# Fitting a Nanobody to an Adenylyl-Sulfate Kinase

The target is an adenylyl-sulfate kinase from Planctomycetia, an enzyme that uses ATP to phosphorylate adenylyl sulfate. The sequence shown may be only one domain of the protein.

Target sequence: MLIAMAGLPGSGKSTLASRLAEALGGVVLSKDVVRAALFAPSVLDYSAAQDEIAMSAVYRAADYILRADPGRAVFLDGRTFSKPGQLDAPIALAASLNQPLQVIECACSDTLACARLEADHRAGTHPAGNRTPEMYAGVRAAAVPLTVPRLTLDTGALSLEDCVSRALAYLSRH

The binder is a nanobody, a single antibody domain that reaches its target mainly through three loops, CDR1, CDR2 and CDR3. Residues are numbered sequentially along each chain as shown.

Starting binder sequence: QVQLVESGGGLVQPGRSLRLSCAASGYTGTFSYMAWYRQAPGKQRELVASISVNGFTYYADSVKGRFTISRDNGKNTVYLQMNSLKPEDTAVYYCNVGVGAYWGQGTQVTVSS

Predicted complex (target, then binder):
Amino acid sequence: MLIAMAGLPGSGKSTLASRLAEALGGVVLSKDVVRAALFAPSVLDYSAAQDEIAMSAVYRAADYILRADPGRAVFLDGRTFSKPGQLDAPIALAASLNQPLQVIECACSDTLACARLEADHRAGTHPAGNRTPEMYAGVRAAAVPLTVPRLTLDTGALSLEDCVSRALAYLSRH
Amino acid sequence: QVQLVESGGGLVQPGRSLRLSCAASGYTGTFSYMAWYRQAPGKQRELVASISVNGFTYYADSVKGRFTISRDNGKNTVYLQMNSLKPEDTAVYYCNVGVGAYWGQGTQVTVSS
């Protein structure tokens, strides 16, 4: 099963993805982790080109994993899927594997998202060093609503345990 | 070709116990995810319990504290211990191994007062 984790920066999608992967014995393929591993600090620029290289590696790894083990849960994390056409590659990949594609969208208020980004920046806990309120404002301004079938979770209103429980129920219906 | 064989269903009185088993064959290795679902007459199929290869468990609220899921990785077998059975637990119980991948044919559980 291929699961795309959608949502703006600071929406809690990475935390939810990690908990769901534990619950399902699955794996999380993180763009931000892959980008940090491929591009040493002296060449890391967070460009669209580096994003596409990292996502290409993520999709190739997902293809390999799901061909070897069709029953694996594979979470795609680190892309917001908030721009037109960003889901085209995951849709095509899932179709080529004869696998379901599931979409889980994490949402919260702009205030809460910015607060989470500032807390992560102070703690140094995120692999991407450019996650700032200014970056959030740019991504938010460019974002368009998803139009695909999905589960939407309000991570400001729901506890993490409630989010996990609802996501597991949703994924079980495939 | 993966095949799932469920057993342990039956007719029982309220307050009694049953243990369901599901053995998977035709797969080399250990499944990352094993689960039990149920479908009552006129209702949609629902997740009852799941267990990951790492022993992480999930339970539906309606069965928490009464049902226990377990697995034997050496036998590729998943179990559901169902204690304090209620008439509301009456359903066909389905084994699932791999996330959405392989399904058993189901075993009937009937709790009659």

Structures and binding changes alike are computed predictions; nothing here is measured in a lab.

The site on the target is a mixed surface. One helix offers E22, A23 and L24, with G25 just beyond it; another region of helix offers S165, L168 and S172. Between them lie the strand residues M1 and A73 and a loop containing G71 and R72. In the starting model, binder residue Y33 in CDR1 covers L24, while S32 touches G25 and R72. In CDR2, S52 hydrogen-bonds to the backbone of E22, F56 rests on E22 and A23, and Y58 meets S165 and L168. In CDR3, V99 fills a greasy patch made by M1, L24 and A73, and its backbone pairs with that of G71.

Each candidate below changes the reference, meaning the best design so far. The starting binder is the first reference.

## Candidate 1: G100R

How should the G100R variant be labelled with respect to binding: gain, loss or neutral? A large gain, by prediction. G100 sits in CDR3 and has no steady contact with the target. R100 lies against M1, S172 and H174, and its side chain hydrogen-bonds to the backbone of H174. S52 also picks up L24, while V99 gives up A73. A likely reason is reach: glycine has no side chain, whereas arginine brings a long, polar one. G100R enters the reference.

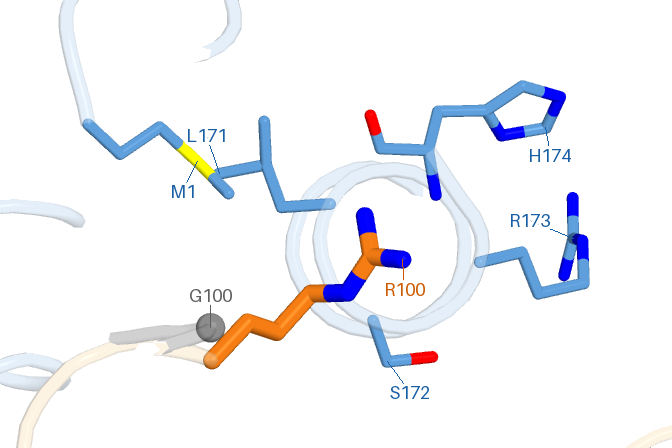
Close-up of G100R, with the old side chain in gray, the new one in orange and target residues M1, L171, S172, R173 and H174 in blue. Here and below, any dashes link polar atoms that lie close in one sampled model; the text follows the consensus of the predictions, so the two can differ.

## Candidate 2: Y33M

Would the Y33M variant bind the target less well than the reference? Yes, much less well, the model predicts. Y33 in CDR1 sits against target residue L24. With methionine there, the model no longer settles on a trustworthy placement, so no new contacts can be read. Methionine is greasy enough for a leucine neighbor, but it lacks tyrosine's aromatic ring and hydroxyl, which may be what the position needs. The reference keeps Y33.

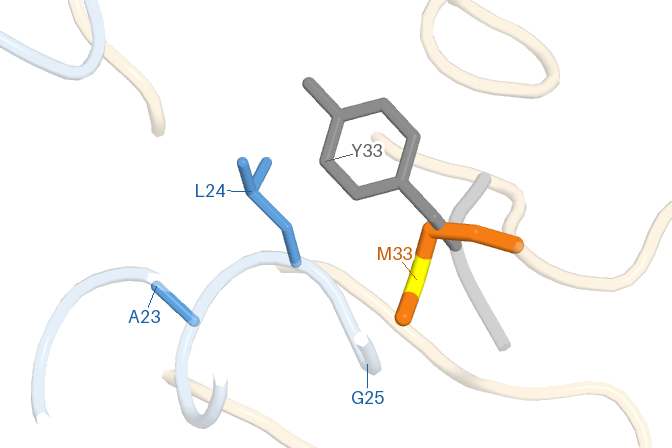
Close-up of Y33M, with target residues A23, L24 and G25.

## Candidate 3: A101L

What does A101L do to the binder's affinity for the target? It lowers it sharply, according to the prediction. A101, in CDR3, makes only marginal contact with P70 and G71. L101 presses on both more firmly, yet the design fares far worse. The one listed loss, S52's contact with L24, seems too small to account for that, so the contacts leave the result largely unexplained. More contact at one residue does not guarantee a better interface. A101 stays.

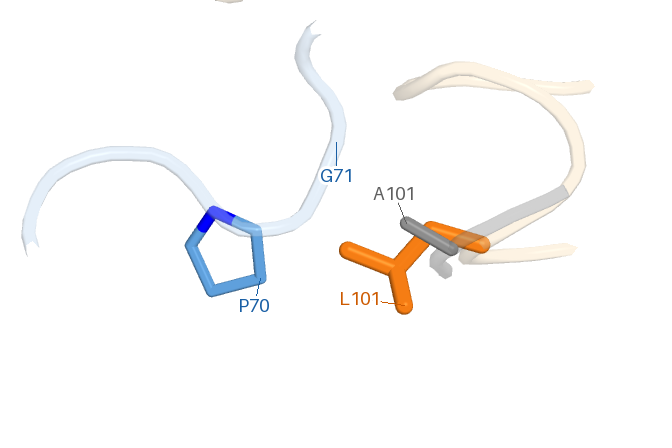
Close-up of A101L, with target residues P70 and G71.

## Candidate 4: S52W

Is the S52W variant a gain, a loss or neutral for binding? A large loss, as modelled. S52 in CDR2 is small and polar: its side chain hydrogen-bonds to the backbone of E22 and it also touches L24. With tryptophan, the predicted complex loses its definition. The probable problem is size, since a large aromatic group must fit where a very small side chain sat. The reference retains S52.

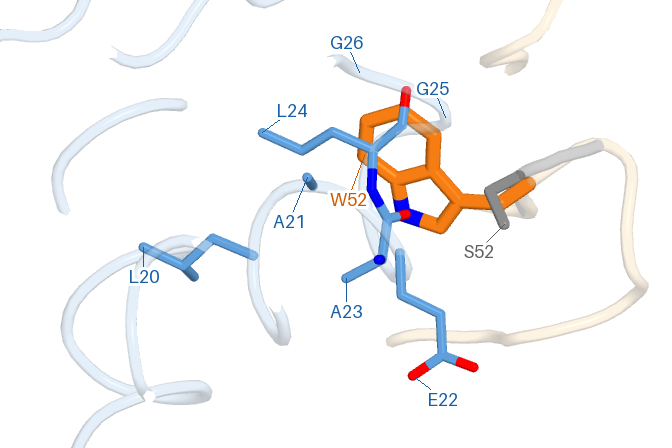
Close-up of S52W, the variant laid onto the earlier design's pose, with target residues L20 through G26.

## Candidate 5: Y33E, F56T, G98R and A101S

Would the variant carrying Y33E, F56T, G98R and A101S bind less well than the reference? Yes, far less well, by prediction, and no dependable interface remains to inspect. In the reference, Y33 covers L24 and F56, in CDR2, lies on A23 and L168. G98 and A101, both in CDR3, only graze the P70–G71 loop. Two of the substitutions replace aromatic rings with a charged or small polar group, a plausible source of trouble beside greasy target residues. Still, four changes arrive together, and no single one can be blamed. None is kept.

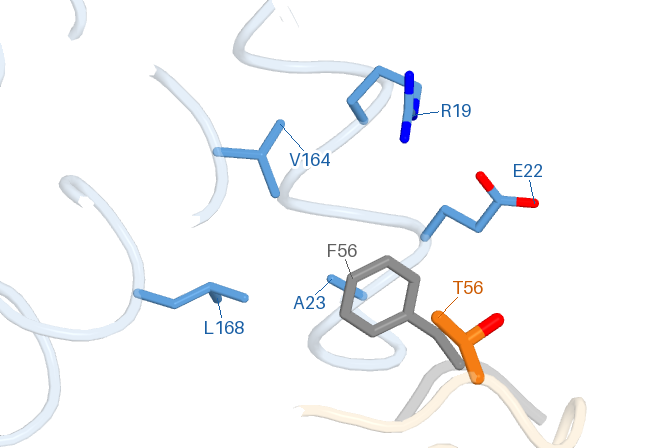
Close-up of F56T, the variant laid onto the earlier design's pose, with target residues R19, E22, A23, V164 and L168.

## Candidate 6: Y102N

What does Y102N do to the binder's affinity for the target? The model expects a steep drop. Y102 lies near the end of CDR3 and has only a glancing contact with P70, yet with asparagine the predicted pose dissolves. So slight a contact does not explain so large an effect. Perhaps the aromatic ring matters more to the binder's own loop than to the target, though the contact record cannot show this. Y102 remains.

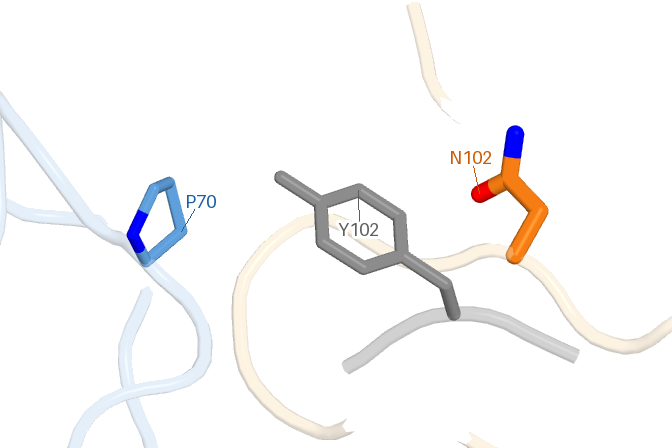
Close-up of Y102N, the variant laid onto the earlier design's pose, with target residue P70.

## Candidate 7: N54M

Gain, loss or neutral: which label fits the N54M variant? Loss, the prediction says, plain but not among the most severe. N54 in CDR2 uses its side chain to hydrogen-bond to the backbone of E22. M54 finds no steady partner on the target, and S52 loses its touch on L24 as well. Methionine's side chain is nonpolar and cannot replace asparagine's hydrogen bond, which probably contributes to the decline. N54 stays.

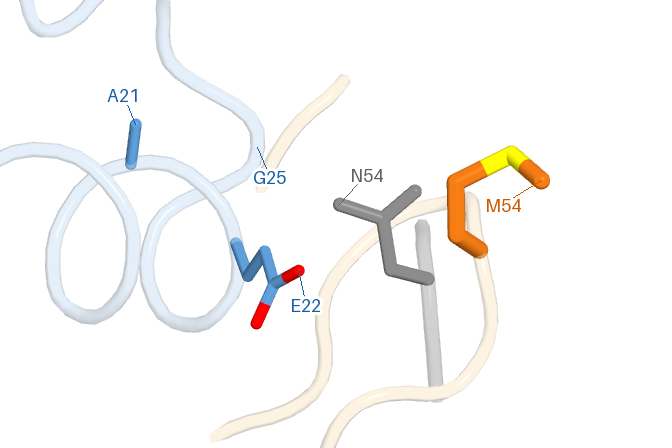
Close-up of N54M, with target residues A21, E22 and G25.

## Candidate 8: S32P

Would the S32P variant bind the target less well than the reference? No, it is predicted to bind better, by a clear margin. In the current reference, S32 of CDR1 rests on G25 alone; P32 covers both G25 and R72. Elsewhere, S52 gains A23 and V99 regains A73, while R100 lets go of M1. Proline is less polar than serine and more rigid, which may suit packing against this surface. S32P joins G100R in the reference.

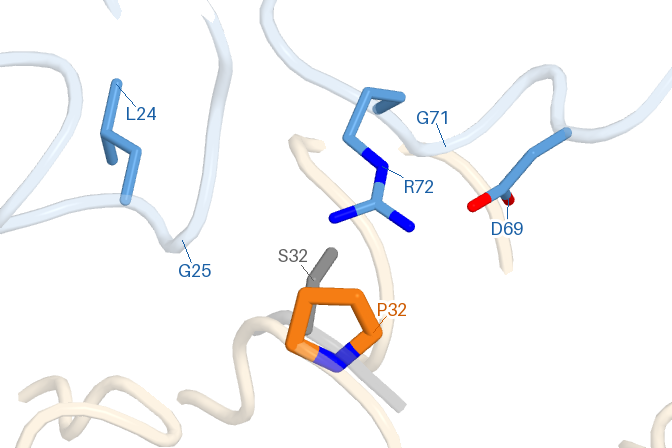
Close-up of S32P, with target residues L24, G25, D69, G71 and R72.

## Candidate 9: Y27L, P32V, Y58N and A101P

What do Y27L, P32V, Y58N and A101P together do to the binder's affinity? They lower it greatly, in the model's estimate, and the binding pose becomes unreliable. The reference has Y27 of CDR1 hydrogen-bonded to D69, P32 on G25 and R72, and Y58 of CDR2 on S165 and L168; A101 merely brushes P70 and G71. Leucine cannot make the hydrogen bond of Y27, and asparagine lacks the ring of Y58, so either could hurt. The combination does not say which does. All four are dropped.

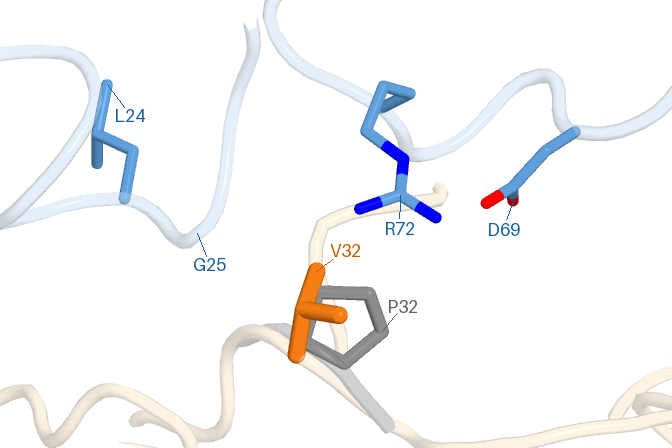
Close-up of P32V, the variant laid onto the earlier design's pose, with target residues L24, G25, D69 and R72.

## Candidate 10: V99N

How does the V99N variant rate for binding: gain, loss or neutral? A large loss, by prediction. V99 in CDR3 packs on M1, L24 and A73 while its backbone bonds with that of G71. N99 instead uses its side chain to reach the G71 backbone, and the greasy contacts vanish; S52 also leaves L24. The likely cause is polarity: asparagine is a poor match for a nonpolar patch, and its new hydrogen bond does not compensate. V99 is retained.

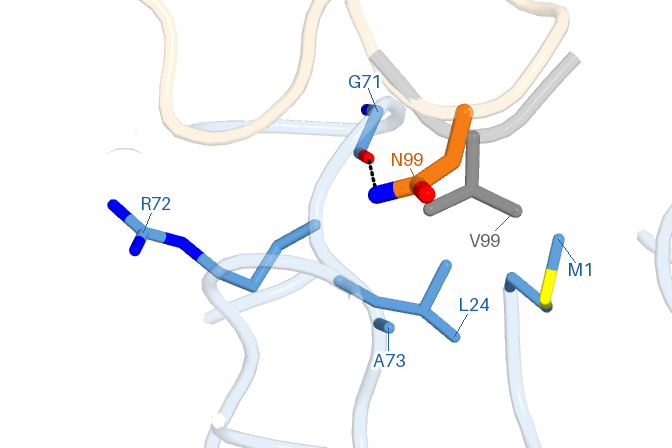
Close-up of V99N, with target residues M1, L24, G71, R72 and A73.

## Candidate 11: Y33F, N54K, Y58F and V99I

Would the variant with Y33F, N54K, Y58F and V99I bind less well than the reference? Yes, much less well, as computed, with no interface clear enough to read. Most of these substitutions look mild. Y33F and Y58F keep the ring and remove a hydroxyl, and V99I adds a little greasy bulk against M1, L24 and A73. N54K is the bolder one, exchanging a neutral side chain that bonds to the backbone of E22 for a longer, positively charged one. Which of them does the damage is unresolved, and the reference is unchanged.

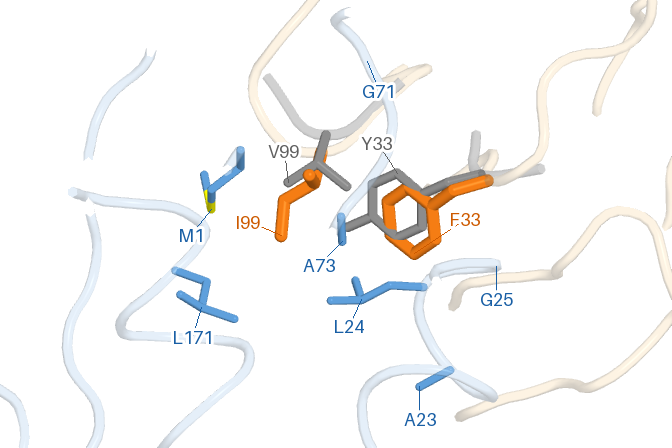
Close-up of V99I and Y33F, with target residues M1, A23, L24, G25, G71, A73 and L171.

## Candidate 12: Y102G

What does Y102G do to the binder's affinity for the target? It is predicted to fall heavily. Glycine removes the side chain that grazes P70, and the model loses its grip on the complex, just as it does with asparagine here. Both replacements lack an aromatic ring, so the ring may be what matters, although its faint target contact still gives little explanation. Y102 stays.

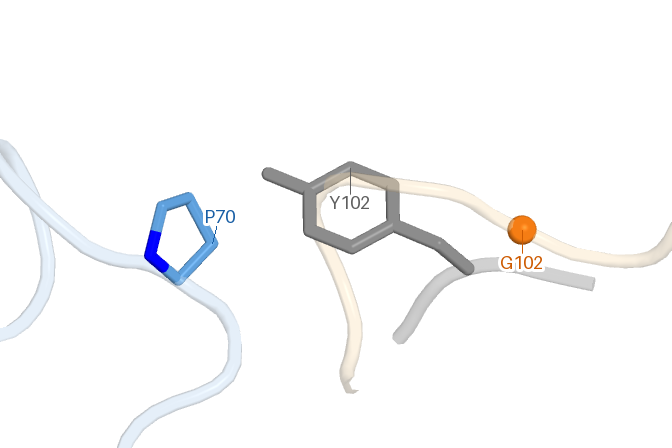
Close-up of Y102G, the variant laid onto the earlier design's pose, with target residue P70.

## Candidate 13: A101I

Which label suits the A101I variant: gain, loss or neutral? Neutral, the model suggests. I101 packs on P70 and G71 where A101 only skims them, but the added contact brings no predicted benefit. Isoleucine contains the same atoms as leucine, arranged differently, so bulk alone is an unlikely explanation for the poor showing of A101L, though that was tried before S32P was in place. With no advantage, A101 is kept.

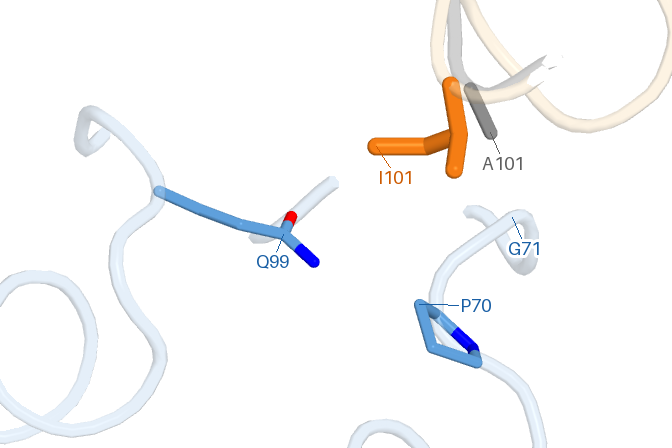
Close-up of A101I, with target residues P70, G71 and Q99.

## Candidate 14: T30S, N54K, Y58F and A101V

Would the variant with T30S, N54K, Y58F and A101V bind less well than the reference? No, it is expected to bind better, by a clear margin. S30, like T30, has no steady contact. K54 gives up the hydrogen bond to E22's backbone, F58 keeps Y58's packing on S165 and L168, and V101 sits more firmly on P70 and G71. Y27 gains a hydrogen bond to R72, while S52 loses A23 and L24 and V99 loses A73. The gain belongs to the set; its parts are not separated here. All four substitutions enter the reference.

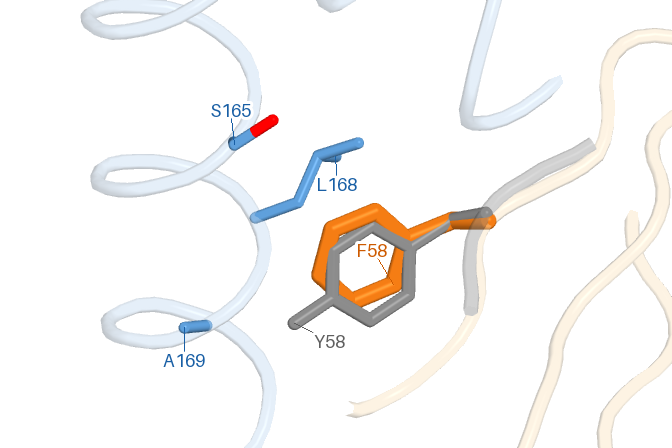
Close-up of Y58F, with target residues S165, L168 and A169.

## Candidate 15: R100H

What does R100H do to the binder's affinity for the target? It lowers it strongly, the model predicts. In the current reference, R100 packs on S172 and R173 and hydrogen-bonds to the backbone of S172. H100 keeps that bond and touches M1, but loses R173, and Y27 loses its bond to R72. Histidine is shorter than arginine and less reliably charged, which may leave it a weaker anchor. R100 stays.

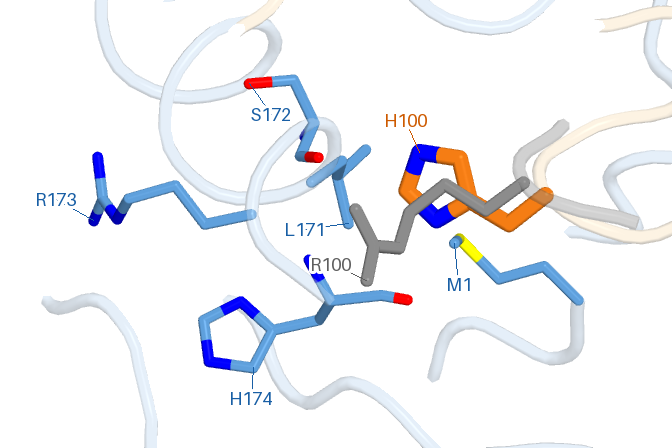
Close-up of R100H, with target residues M1, L171, S172, R173 and H174.

## Candidate 16: S30T, P32S, F58H and R100G

Is the variant with S30T, P32S, F58H and R100G a gain, a loss or neutral? A large loss, by prediction, with the pose no longer dependable. Three of these substitutions restore starting residues, and F58H is new. Together they remove P32 from G25 and R72, F58 from S165 and L168, and R100 from S172 and R173. Losing arginine's long side chain is a reasonable suspect, given G100R's gain alone, but the shares cannot be divided. The reference stands.

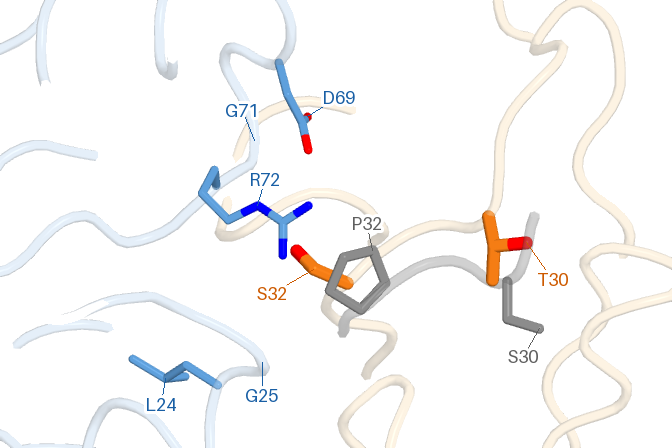
Close-up of P32S and S30T, with target residues L24, G25, D69, G71 and R72.

## Candidate 17: V101A

Would the V101A variant bind the target less well than the reference? Yes, far less well, in the model's judgment. V101 packs on P70 and G71; A101 only grazes G71. Y27 also loses its packing on D69 and its hydrogen bond to R72, and a new bond from R100 to the backbone of H174 does not make up for it. Alanine is probably too small to fill the space here. This isolates valine's value within the current reference, so V101 stays.

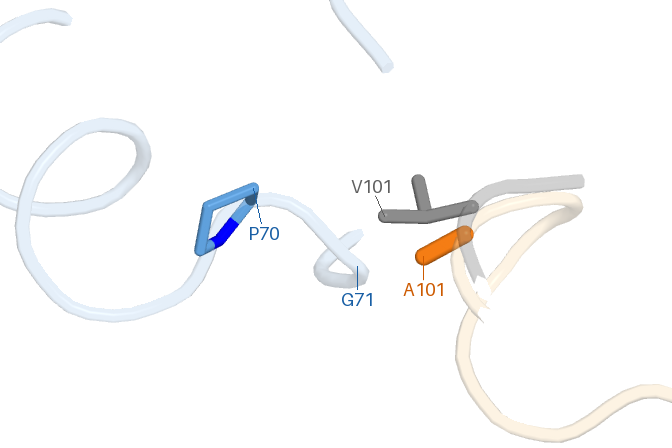
Close-up of V101A, with target residues P70 and G71.

## Candidate 18: R100Y

What does R100Y do to the binder's affinity for the target? A severe reduction is predicted, and no credible pose survives. Tyrosine is large and can hydrogen-bond, but it lacks arginine's positive charge and flexible length, a difference that may matter beside S172 and R173. R100 is retained.

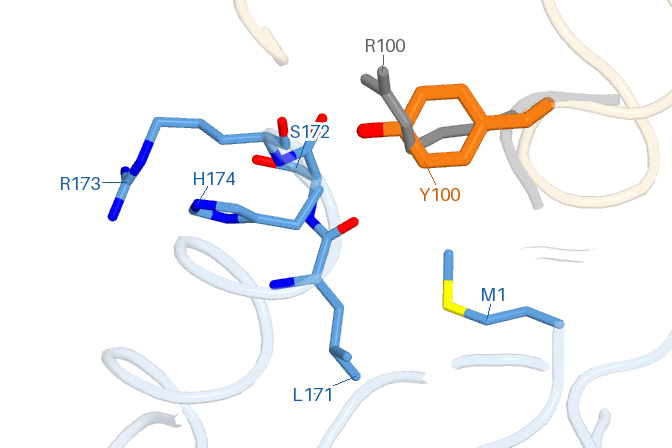
Close-up of R100Y, the variant laid onto the earlier design's pose, with target residues M1, L171, S172, R173 and H174.

## The best design and what the site wants

The best predicted design is the reference set by candidate 14. It carries T30S, S32P, N54K, Y58F, G100R and A101V, and is predicted to bind far better than the starting binder.

Final binder sequence: QVQLVESGGGLVQPGRSLRLSCAASGYTGSFPYMAWYRQAPGKQRELVASISVKGFTFYADSVKGRFTISRDNGKNTVYLQMNSLKPEDTAVYYCNVGVRVYWGQGTQVTVSS

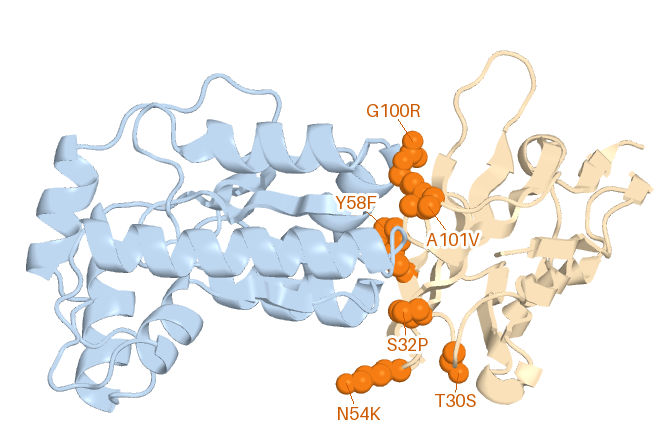
The whole final complex, with the target in pale blue, the binder in pale orange and the side chains that differ from the start as orange spheres.

The predictions favor a binder that treats this target as a greasy patch with polar edges. At position 99, they favor a compact nonpolar side chain against M1 and L24; asparagine fails there alone, while isoleucine is tested only in company. At position 100, they favor arginine, reaching the end of the chain around S172 to H174. Histidine and tyrosine each fall well short.

Position 101 rewards shape as well as size. Valine clearly outperforms alanine in the final setting, while in earlier references isoleucine merely matches alanine and leucine does badly. In CDR1, proline at 32 is favored over serine, and tyrosine at 33 over methionine. Tyrosine at 27 makes polar contacts with D69 and R72, but its only replacement comes in a group.

In CDR2, position 52 favors a small polar residue near E22, not a bulky tryptophan. Position 54 is more tolerant: methionine hurts, yet lysine appears in both a losing and a winning set. An aromatic ring at 58 suits S165 and L168, and one at 56 suits A23, though neither is tested alone. Y102 is best left in place, even though its target contact is slight. Above all, the predictions advise against putting polar groups into the greasy center, trading arginine at 100 for something shorter, or judging a substitution by its added contacts alone.